# Mutating a minibinder against a transcription initiation protein

The target, a transcription initiation protein or one domain of it: MSGVRFPPPAPRLFRSSALTPLPKRRAIAHAAGMTKYLISFPSAAMQVSPEDLPAVGDAARAVIEEAKAAGVYVFGGGIHEGVAPVRVSADGAVSAEIYPGSHLDGGFTVLELPSRDAAIAWSRKMATACQCDQELREFMYDPAS

The starting minibinder, three helices in 79 residues: QSLRDLFDEFIELVELLRELAKSGSNSPSARRQRIQILRQLRSLERRLRRAERNNDDGDWWDILIIMQLMRAIKAIISA

In silico complex, binder last:
Amino acid sequence: MSGVRFPPPAPRLFRSSALTPLPKRRAIAHAAGMTKYLISFPSAAMQVSPEDLPAVGDAARAVIEEAKAAGVYVFGGGIHEGVAPVRVSADGAVSAEIYPGSHLDGGFTVLELPSRDAAIAWSRKMATACQCDQELREFMYDPAS
Amino acid sequence: QSLRDLFDEFIELVELLRELAKSGSNSPSARRQRIQILRQLRSLERRLRRAERNNDDGDWWDILIIMQLMRAIKAIISA
């Protein structure tokens, strides 16, 4: 026989909080209105002549150092063009055939910022440095991350 | 050899190719000069590949530069 014959009544809405463990640093940042943003460009968008590549590198490093100094830098890197992606299955199979329409290449920067307007301002700094437009995406909050 | 040195060598070789093309000459001497420049670009590509593999201290912007230079060399050689 299944067990529950009568559900308990729903409690009245209390706004009292139960004591909770100290939140992780990321939960504190979320409560303060900070959101993670992905600022990226695909490899094909960077059509810089080779002569300009050192200047692009210097300018991009300067923006990244500015973000670190402002305390908003989380991660950055480039997808390695010379390493082919693979698709990995739960049973451990590895295939060179990735999903159709999957286009994950280029440069990626993750910043933690107080607003979308701030994220757009940082995206403009990166677009200037990289000499190509930047794509801005917003991460959903995840208390585990 | 620093990434700046490799980059400067690339620029010099490309400028030599541009000057050779401006002359419009298709003489045996001009063809020999082009072959010599392309051989030096192939040597540069190998040194860039080594720099990529040995880049323990560089950041990903350095890797990006190396990769873009190797792509440019490949395009020049294939033209």

The site includes a helical stretch of the target with Pro50, Glu51, Leu53, Pro54 and Arg61, strands carrying Phe41 and Gly76 to Gly78, and a loop with His80 and Glu81. The binder meets it mainly through helices 1 and 3.

Every structure and every statement about binding here comes from computation, not experiment. Mutations are always in the binder, and each mutant is built on and compared with the baseline, the best design so far.

## Glu52 to Arg, Met67 to Gln, Ala72 to Gln

What follows from a charge reversal in helix 2 and two new amides in helix 3?

The mutant is predicted to bind more tightly. Gln67 still lies against target Glu81, as Met did, and adds hydrogen bonds to the backbone of target Ile79 and Glu81. Where Ala72 only grazed target Pro50, Gln72 rests on it and hydrogen-bonds to the backbone of target Val48. Arg52 stays against target His80 but loses its hydrogen bond. Amides pairing with exposed backbone plausibly explain the gain, though no mutation is tested alone. All three enter the baseline.

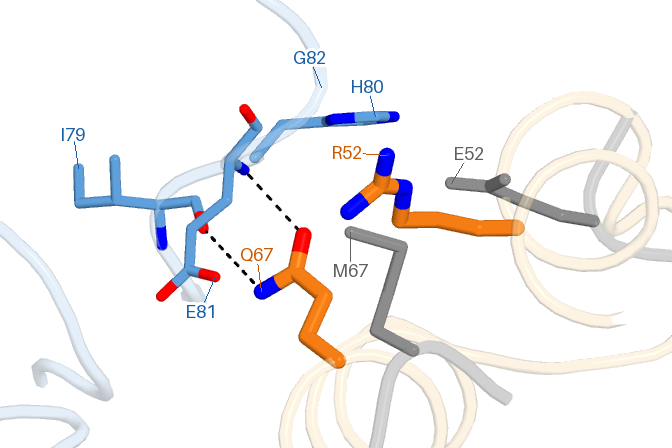
Met67 to Gln and Glu52 to Arg near target Ile79, His80 and Glu81, with old side chains gray, new ones orange and target residues blue. Only one of the repeated predictions is pictured each time, with dashes for its possible hydrogen bonds; only those that persist from model to model count as bonds in the text.

## Glu15 to Val, Arg31 to Glu, Leu64 to Ile

How does the binder respond to one mutation in each helix?

It comes out far ahead in the prediction. Val15 packs against target Glu51, whereas Glu15 had no lasting contact, and removing a negative charge near that acid may help. Position 31 stays off the target. Leu64 lay against target Phe41 and Met46, while Ile64 only brushes target Phe41, Gly78, Gly106 and Gly107. Binder Arg52 also leaves target His80. These contacts do not account for so large a gain. The mutant becomes the baseline.

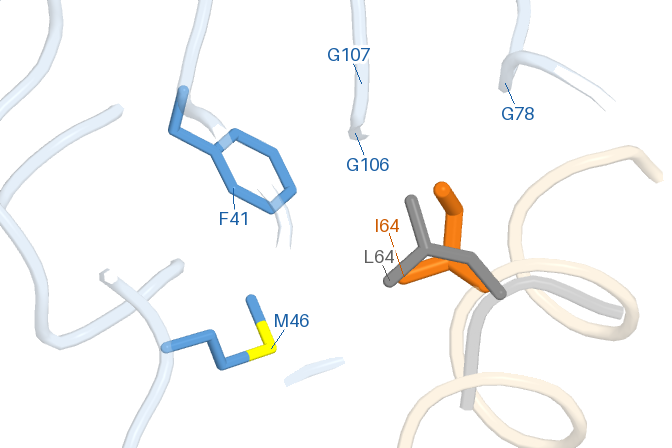
Leu64 to Ile, with target Phe41, Met46, Gly78, Gly106 and Gly107.

## Ile11 to Val, Leu20 to Val, Ile73 to Met

Do swaps among hydrophobic residues in helices 1 and 3 matter?

This mutant underperforms in silico, so the baseline stays. Val11 sits on target Pro50 and Pro54 just as Ile did, and positions 20 and 73 make no regular contact before or after. The shorter Val may cover the proline rings less well, but the contacts show no clear cause.

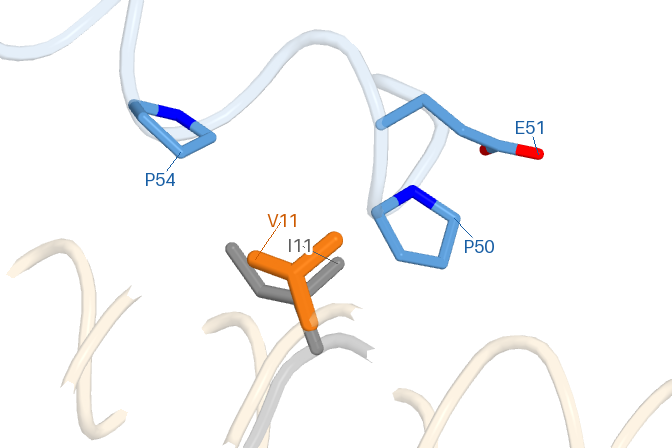
Ile11 to Val, with target Pro50, Glu51 and Pro54.

## Ile11 to Val, Ala21 to Val, Ile65 to Val

What if valine goes into helix 1 twice and helix 3 once?

The result is expected to be a weaker binder and is set aside. Val11 keeps target Pro50 and Pro54, Val65 keeps target Leu53, and position 21 remains clear of the target. Each Ile gives up a methyl group, so looser packing against the same partners is a possible reason.

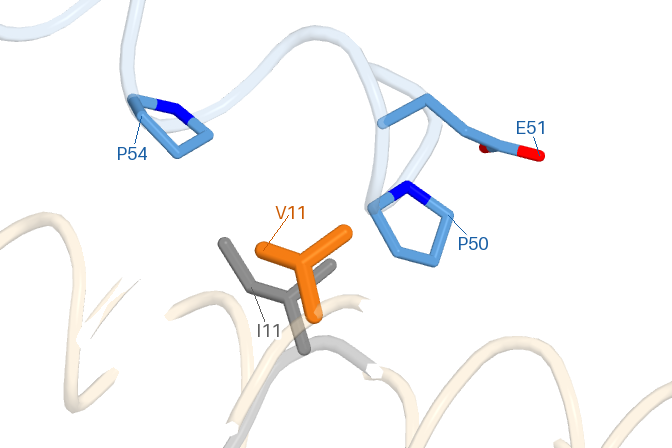
Ile11 to Val beside target Pro50, Glu51 and Pro54.

## Trp60 to Glu, Arg71 to Lys, Gln72 to Met

How does helix 3 take an acid, a different base and a nonpolar chain?

The mutant is predicted to bind far more weakly and is dropped. Baseline Trp60 covers target Ile64 and Gly76 to Gly78 and hydrogen-bonds to the Gly76 backbone. Glycines have no side chains, so they leave a flat surface suited to a broad ring. Glu60 forms a salt bridge with target Lys68, but of the old patch it touches only Gly76. Lys71 keeps the salt bridge to target Glu81 while losing target Ser43. Met72 packs on target Pro50 and Leu53 but gives up the bond to target Val48. The new contacts apparently cannot repay these losses.

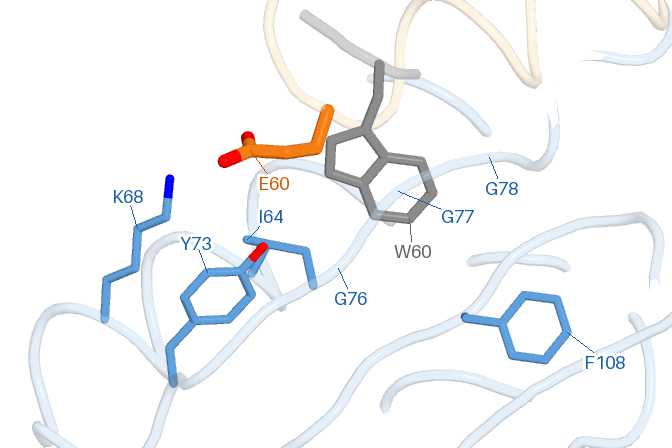
Trp60 to Glu, with target Ile64, Lys68 and Gly76 to Gly78.

## Ile11 to Val, Trp60 to Met, Ile65 to Val

What happens when three hydrophobic side chains shrink together?

The design comes out behind in the prediction, leaving the baseline in place. Met60 reaches target Gly76 and Gly77 but loses target Ile64, Gly78 and the backbone hydrogen bond. Val11 holds target Pro54 without Pro50, and Val65 stays on target Leu53. Hydrophobic character alone may be insufficient without the size to cover these surfaces.

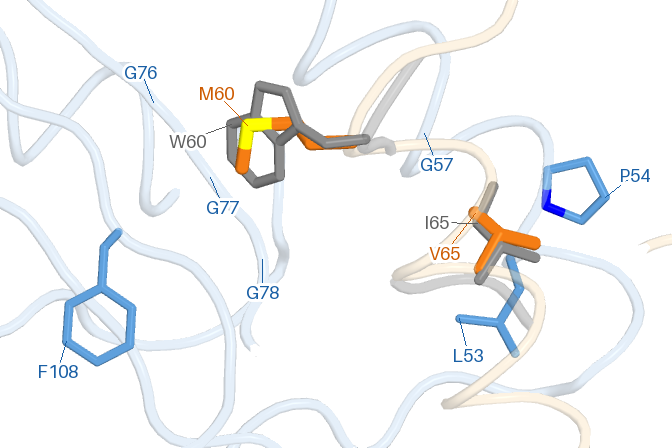
Trp60 to Met and Ile65 to Val, with target Leu53 and Gly76 to Gly78.

## Arg4 to Lys, Asp62 to Glu, Gln67 to Lys

What comes of two charge-preserving swaps and a new lysine in helix 3?

This mutant underperforms badly in silico and is not kept. It yields no reliable model of the complex, so its contacts are unknown. In the baseline, Arg4 pairs with target Asp58, Asp62 pairs with target Arg61, and Gln67 bonds to the backbone of target Ile79 and Glu81. Changing side-chain shape and reach could upset any of these.

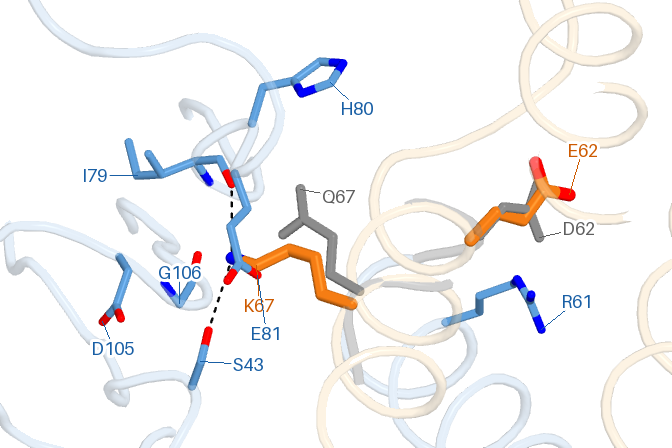
Gln67 to Lys and Asp62 to Glu, with target Arg61, Ile79 and Glu81.

## Ile11 to Val, Gln33 to Ala, Arg71 to Lys

How does a slightly smaller side chain in each helix play out?

A much weaker binder is expected, and the baseline stands. Val11 keeps both target prolines, and position 33 stays off the interface. Arg71 lay on target Ser43 and formed a salt bridge with target Glu81, but Lys71 only skims them. Arginine's longer reach and broad charged tip may suit this spot, although Lys did keep the bridge in an earlier mutant.

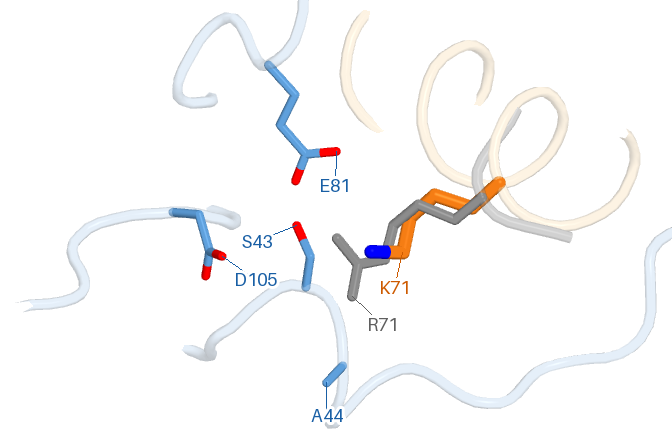
Arg71 to Lys, with target Ser43 and Glu81.

## Arg18 to Lys, Trp61 to Gly, Leu69 to Phe

What is the effect of removing one ring from helix 3 and adding another, with a swap of bases in helix 1?

The mutant falls far behind in the prediction and is discarded. Trp61 nestles among target Phe41, Ala60, Arg61, Ile64, Met126 and Cys130, while Gly61 merely grazes target Gly57 and Arg61. That probably empties a largely hydrophobic pocket, and glycine also tends to destabilize helices. Lys18 loses the salt bridge to target Glu51. Phe69 adds target Pro54 to the Pro50 and Leu53 that Leu already touched.

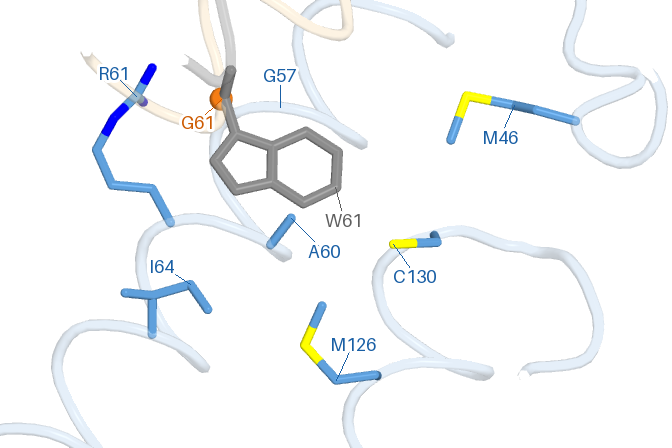
Trp61 to Gly, with target Ala60, Arg61, Ile64, Met126 and Cys130.

## Arg49 to Lys, Ile64 to Leu, Gln72 to Arg

How does the original Leu64 fare alongside new basic residues in helices 2 and 3?

The combination is predicted to bind much more weakly and is not carried forward. Lys49 loses a faint contact with target His80, and Leu64 packs on target Gly78 and Gly106. Arg72 hydrogen-bonds to the backbone of target Met46 and Val48 but leaves target Pro50. Binder Ile11, Val14 and Val15 lose target Pro54, Pro50 and Glu51, respectively. A shift of helix 1 may therefore outweigh the added hydrogen bonding.

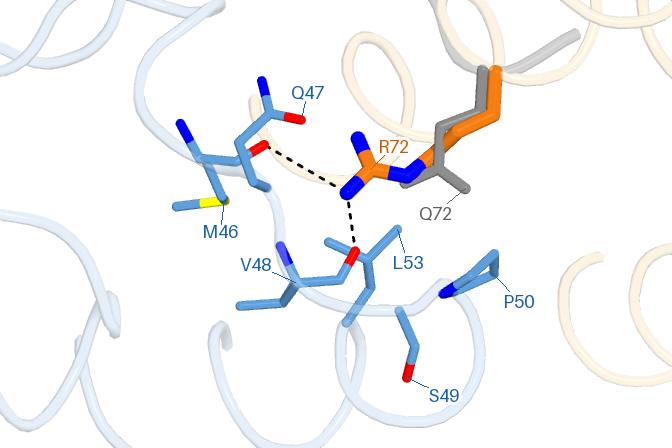
Gln72 to Arg, with target Met46, Val48 and Pro50.

## Trp60 to Tyr, Ile64 to Leu, Ile65 to Tyr

What do two tyrosines and a leucine do at the start of helix 3?

In silico the mutant greatly underperforms the baseline, which is retained. No dependable bound arrangement emerges. Tyr60 might cover the target's glycine strand poorly, or Tyr65 might crowd target Leu53, but there are no new contacts to test either idea.

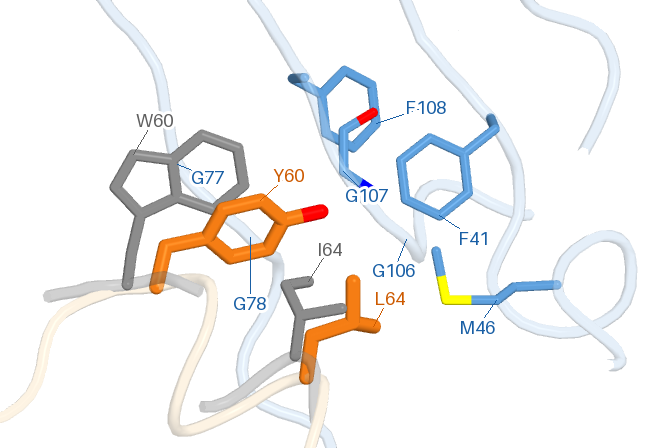
Trp60 to Tyr and Ile64 to Leu, with target Phe41, Met46, Gly77 and Gly78.

## Ile11 to Met, Val15 to Ala, Trp60 to Glu

How does Glu60 behave with two nonpolar swaps in helix 1?

This design is expected to be a far weaker binder and is left behind. Glu60 touches only target Gly77, this time without a salt bridge. Met11 keeps target Pro50 and trades Pro54 for Glu51, while Ala15 no longer reaches target Glu51. Reduced coverage by both helices is a plausible cause.

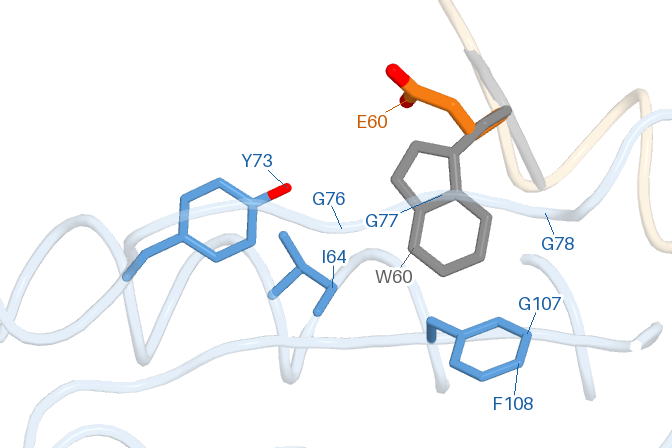
Trp60 to Glu, with target Ile64 and Gly76 to Gly78.

## Asp59 to Gln, Arg71 to Tyr, Gln72 to Leu

What if two charges and an amide are replaced in helix 3 and the loop before it?

The prediction puts this mutant far behind, so the baseline holds. Neutral Gln59 loses the salt bridge to target Arg61. Tyr71 finds no lasting partner, giving up target Ser43 and Glu81. Leu72 stays on target Pro50, but its side chain cannot hydrogen-bond to target Val48. These positions seem to need polar groups matched to their partners.

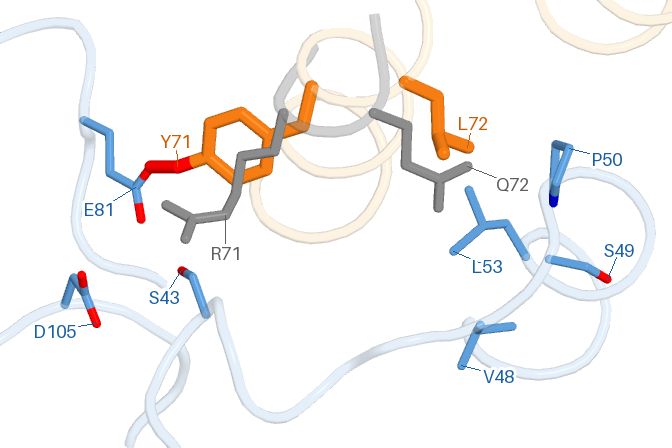
Gln72 to Leu and Arg71 to Tyr, with target Ser43, Val48, Pro50 and Glu81.

## Arg4 to Tyr, Val15 to Trp, Trp60 to Gln

What results when helix 1 gains two aromatics and helix 3 loses one?

Predicted binding is much weaker, and the mutations are not adopted. Tyr4 packs on target Pro54 and replaces the salt bridge to target Asp58 with a hydrogen bond. Trp15, despite its size, makes no lasting contact, and binder Arg18 loses its bridge to target Glu51. Gln60 touches only target Gly77. The added bulk seems no substitute for a ring on the glycine strand.

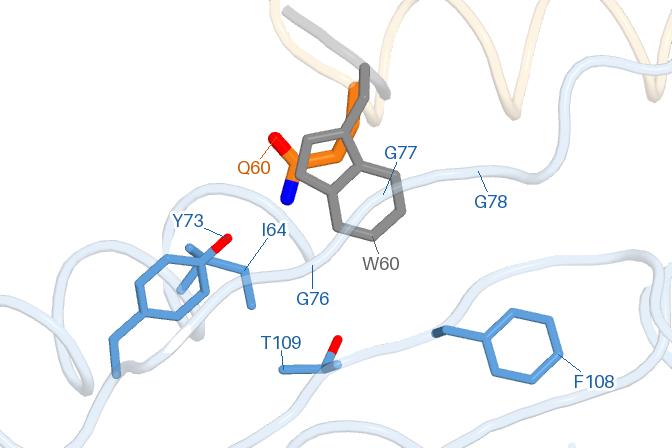
Trp60 to Gln, with target Ile64 and Gly76 to Gly78.

## Trp61 to Phe, Gln68 to Met, Leu69 to Ala

How do a smaller ring, a methionine and an alanine work in helix 3?

The mutant underperforms by a wide margin in silico and is passed over. Phe61 keeps target Phe41, Ala60 and Cys130 and gains Met46 and Gly57, but loses Arg61, Ile64 and Met126. Met68 gives up Gln's hydrogen bond to the backbone of target Ser43 and its contact with target Leu53. Ala69 leaves target Pro50 and scarcely reaches Leu53. Each change could contribute.

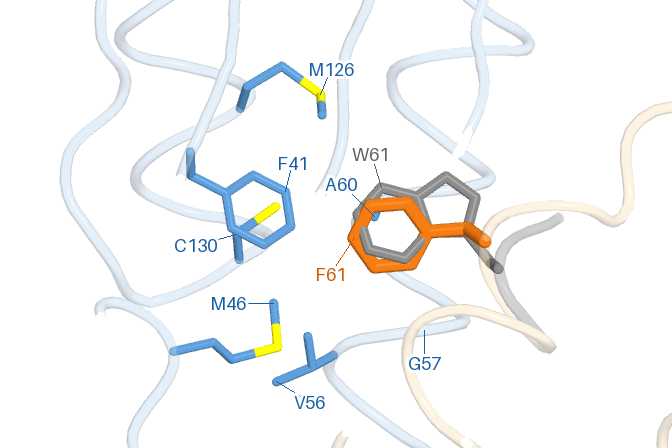
Trp61 to Phe, with target Phe41, Met46, Ala60, Met126 and Cys130.

## Trp60 to His, Ile65 to Phe, Gln67 to Tyr

What happens with three new aromatic side chains in helix 3?

The mutant is predicted to bind more weakly, and the baseline remains. His60 covers target Gly76 and Gly77 without the backbone hydrogen bond. Phe65 extends beyond target Leu53 to Met46, Val56 and Gly57. Tyr67 lies along target His80, Glu81 and Gly82 but loses Gln's backbone bonds. Wider packing apparently does not make up for the lost hydrogen bonds and smaller ring at 60.

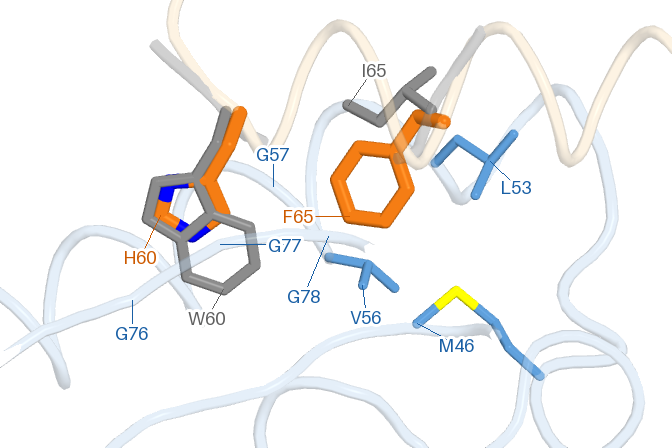
Trp60 to His and Ile65 to Phe, with target Met46, Leu53, Val56, Gly76 and Gly77.

## The resulting design and what the target wants

The best design overall is the second mutant: QSLRDLFDEFIELVVLLRELAKSGSNSPSAERQRIQILRQLRSLERRLRRARRNNDDGDWWDIIIIQQLMRQIKAIISA

It carries Glu15 to Val, Arg31 to Glu, Glu52 to Arg, Leu64 to Ile, Met67 to Gln and Ala72 to Gln. It comes out far ahead of the start in the prediction, with a confidently modelled interface.

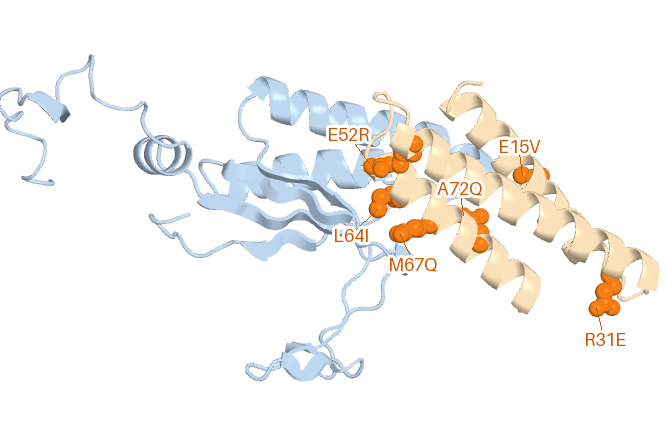
The whole final complex, with the target pale blue, the binder pale orange and side chains that differ from the start as orange spheres.

Because mutations always come in groups, preferences at single positions are inferences. The predictions favor tryptophan at binder positions 60 and 61, one lying across the target's glycine strand and the other filling the pocket by target Phe41, Met126 and Cys130. They favor glutamine at 67, 68 and 72, bonding to the target backbone at Ile79 and Glu81, at Ser43, and at Val48, respectively.

Binder Ile11, Val14, Val15, Ile65 and Leu69 supply aliphatic packing along target Pro50 to Pro54, and Ile is favored at 64 for reasons the contacts leave unclear. Binder Arg4, Arg18 and Arg71 pair with target Asp58, Glu51 and Glu81, respectively, while binder Asp59 and Asp62 pair with target Arg61.

The predictions argue against replacing either tryptophan, trimming the interface isoleucines to valine, swapping the paired arginines for lysine, or trading backbone hydrogen bonds for extra bulk.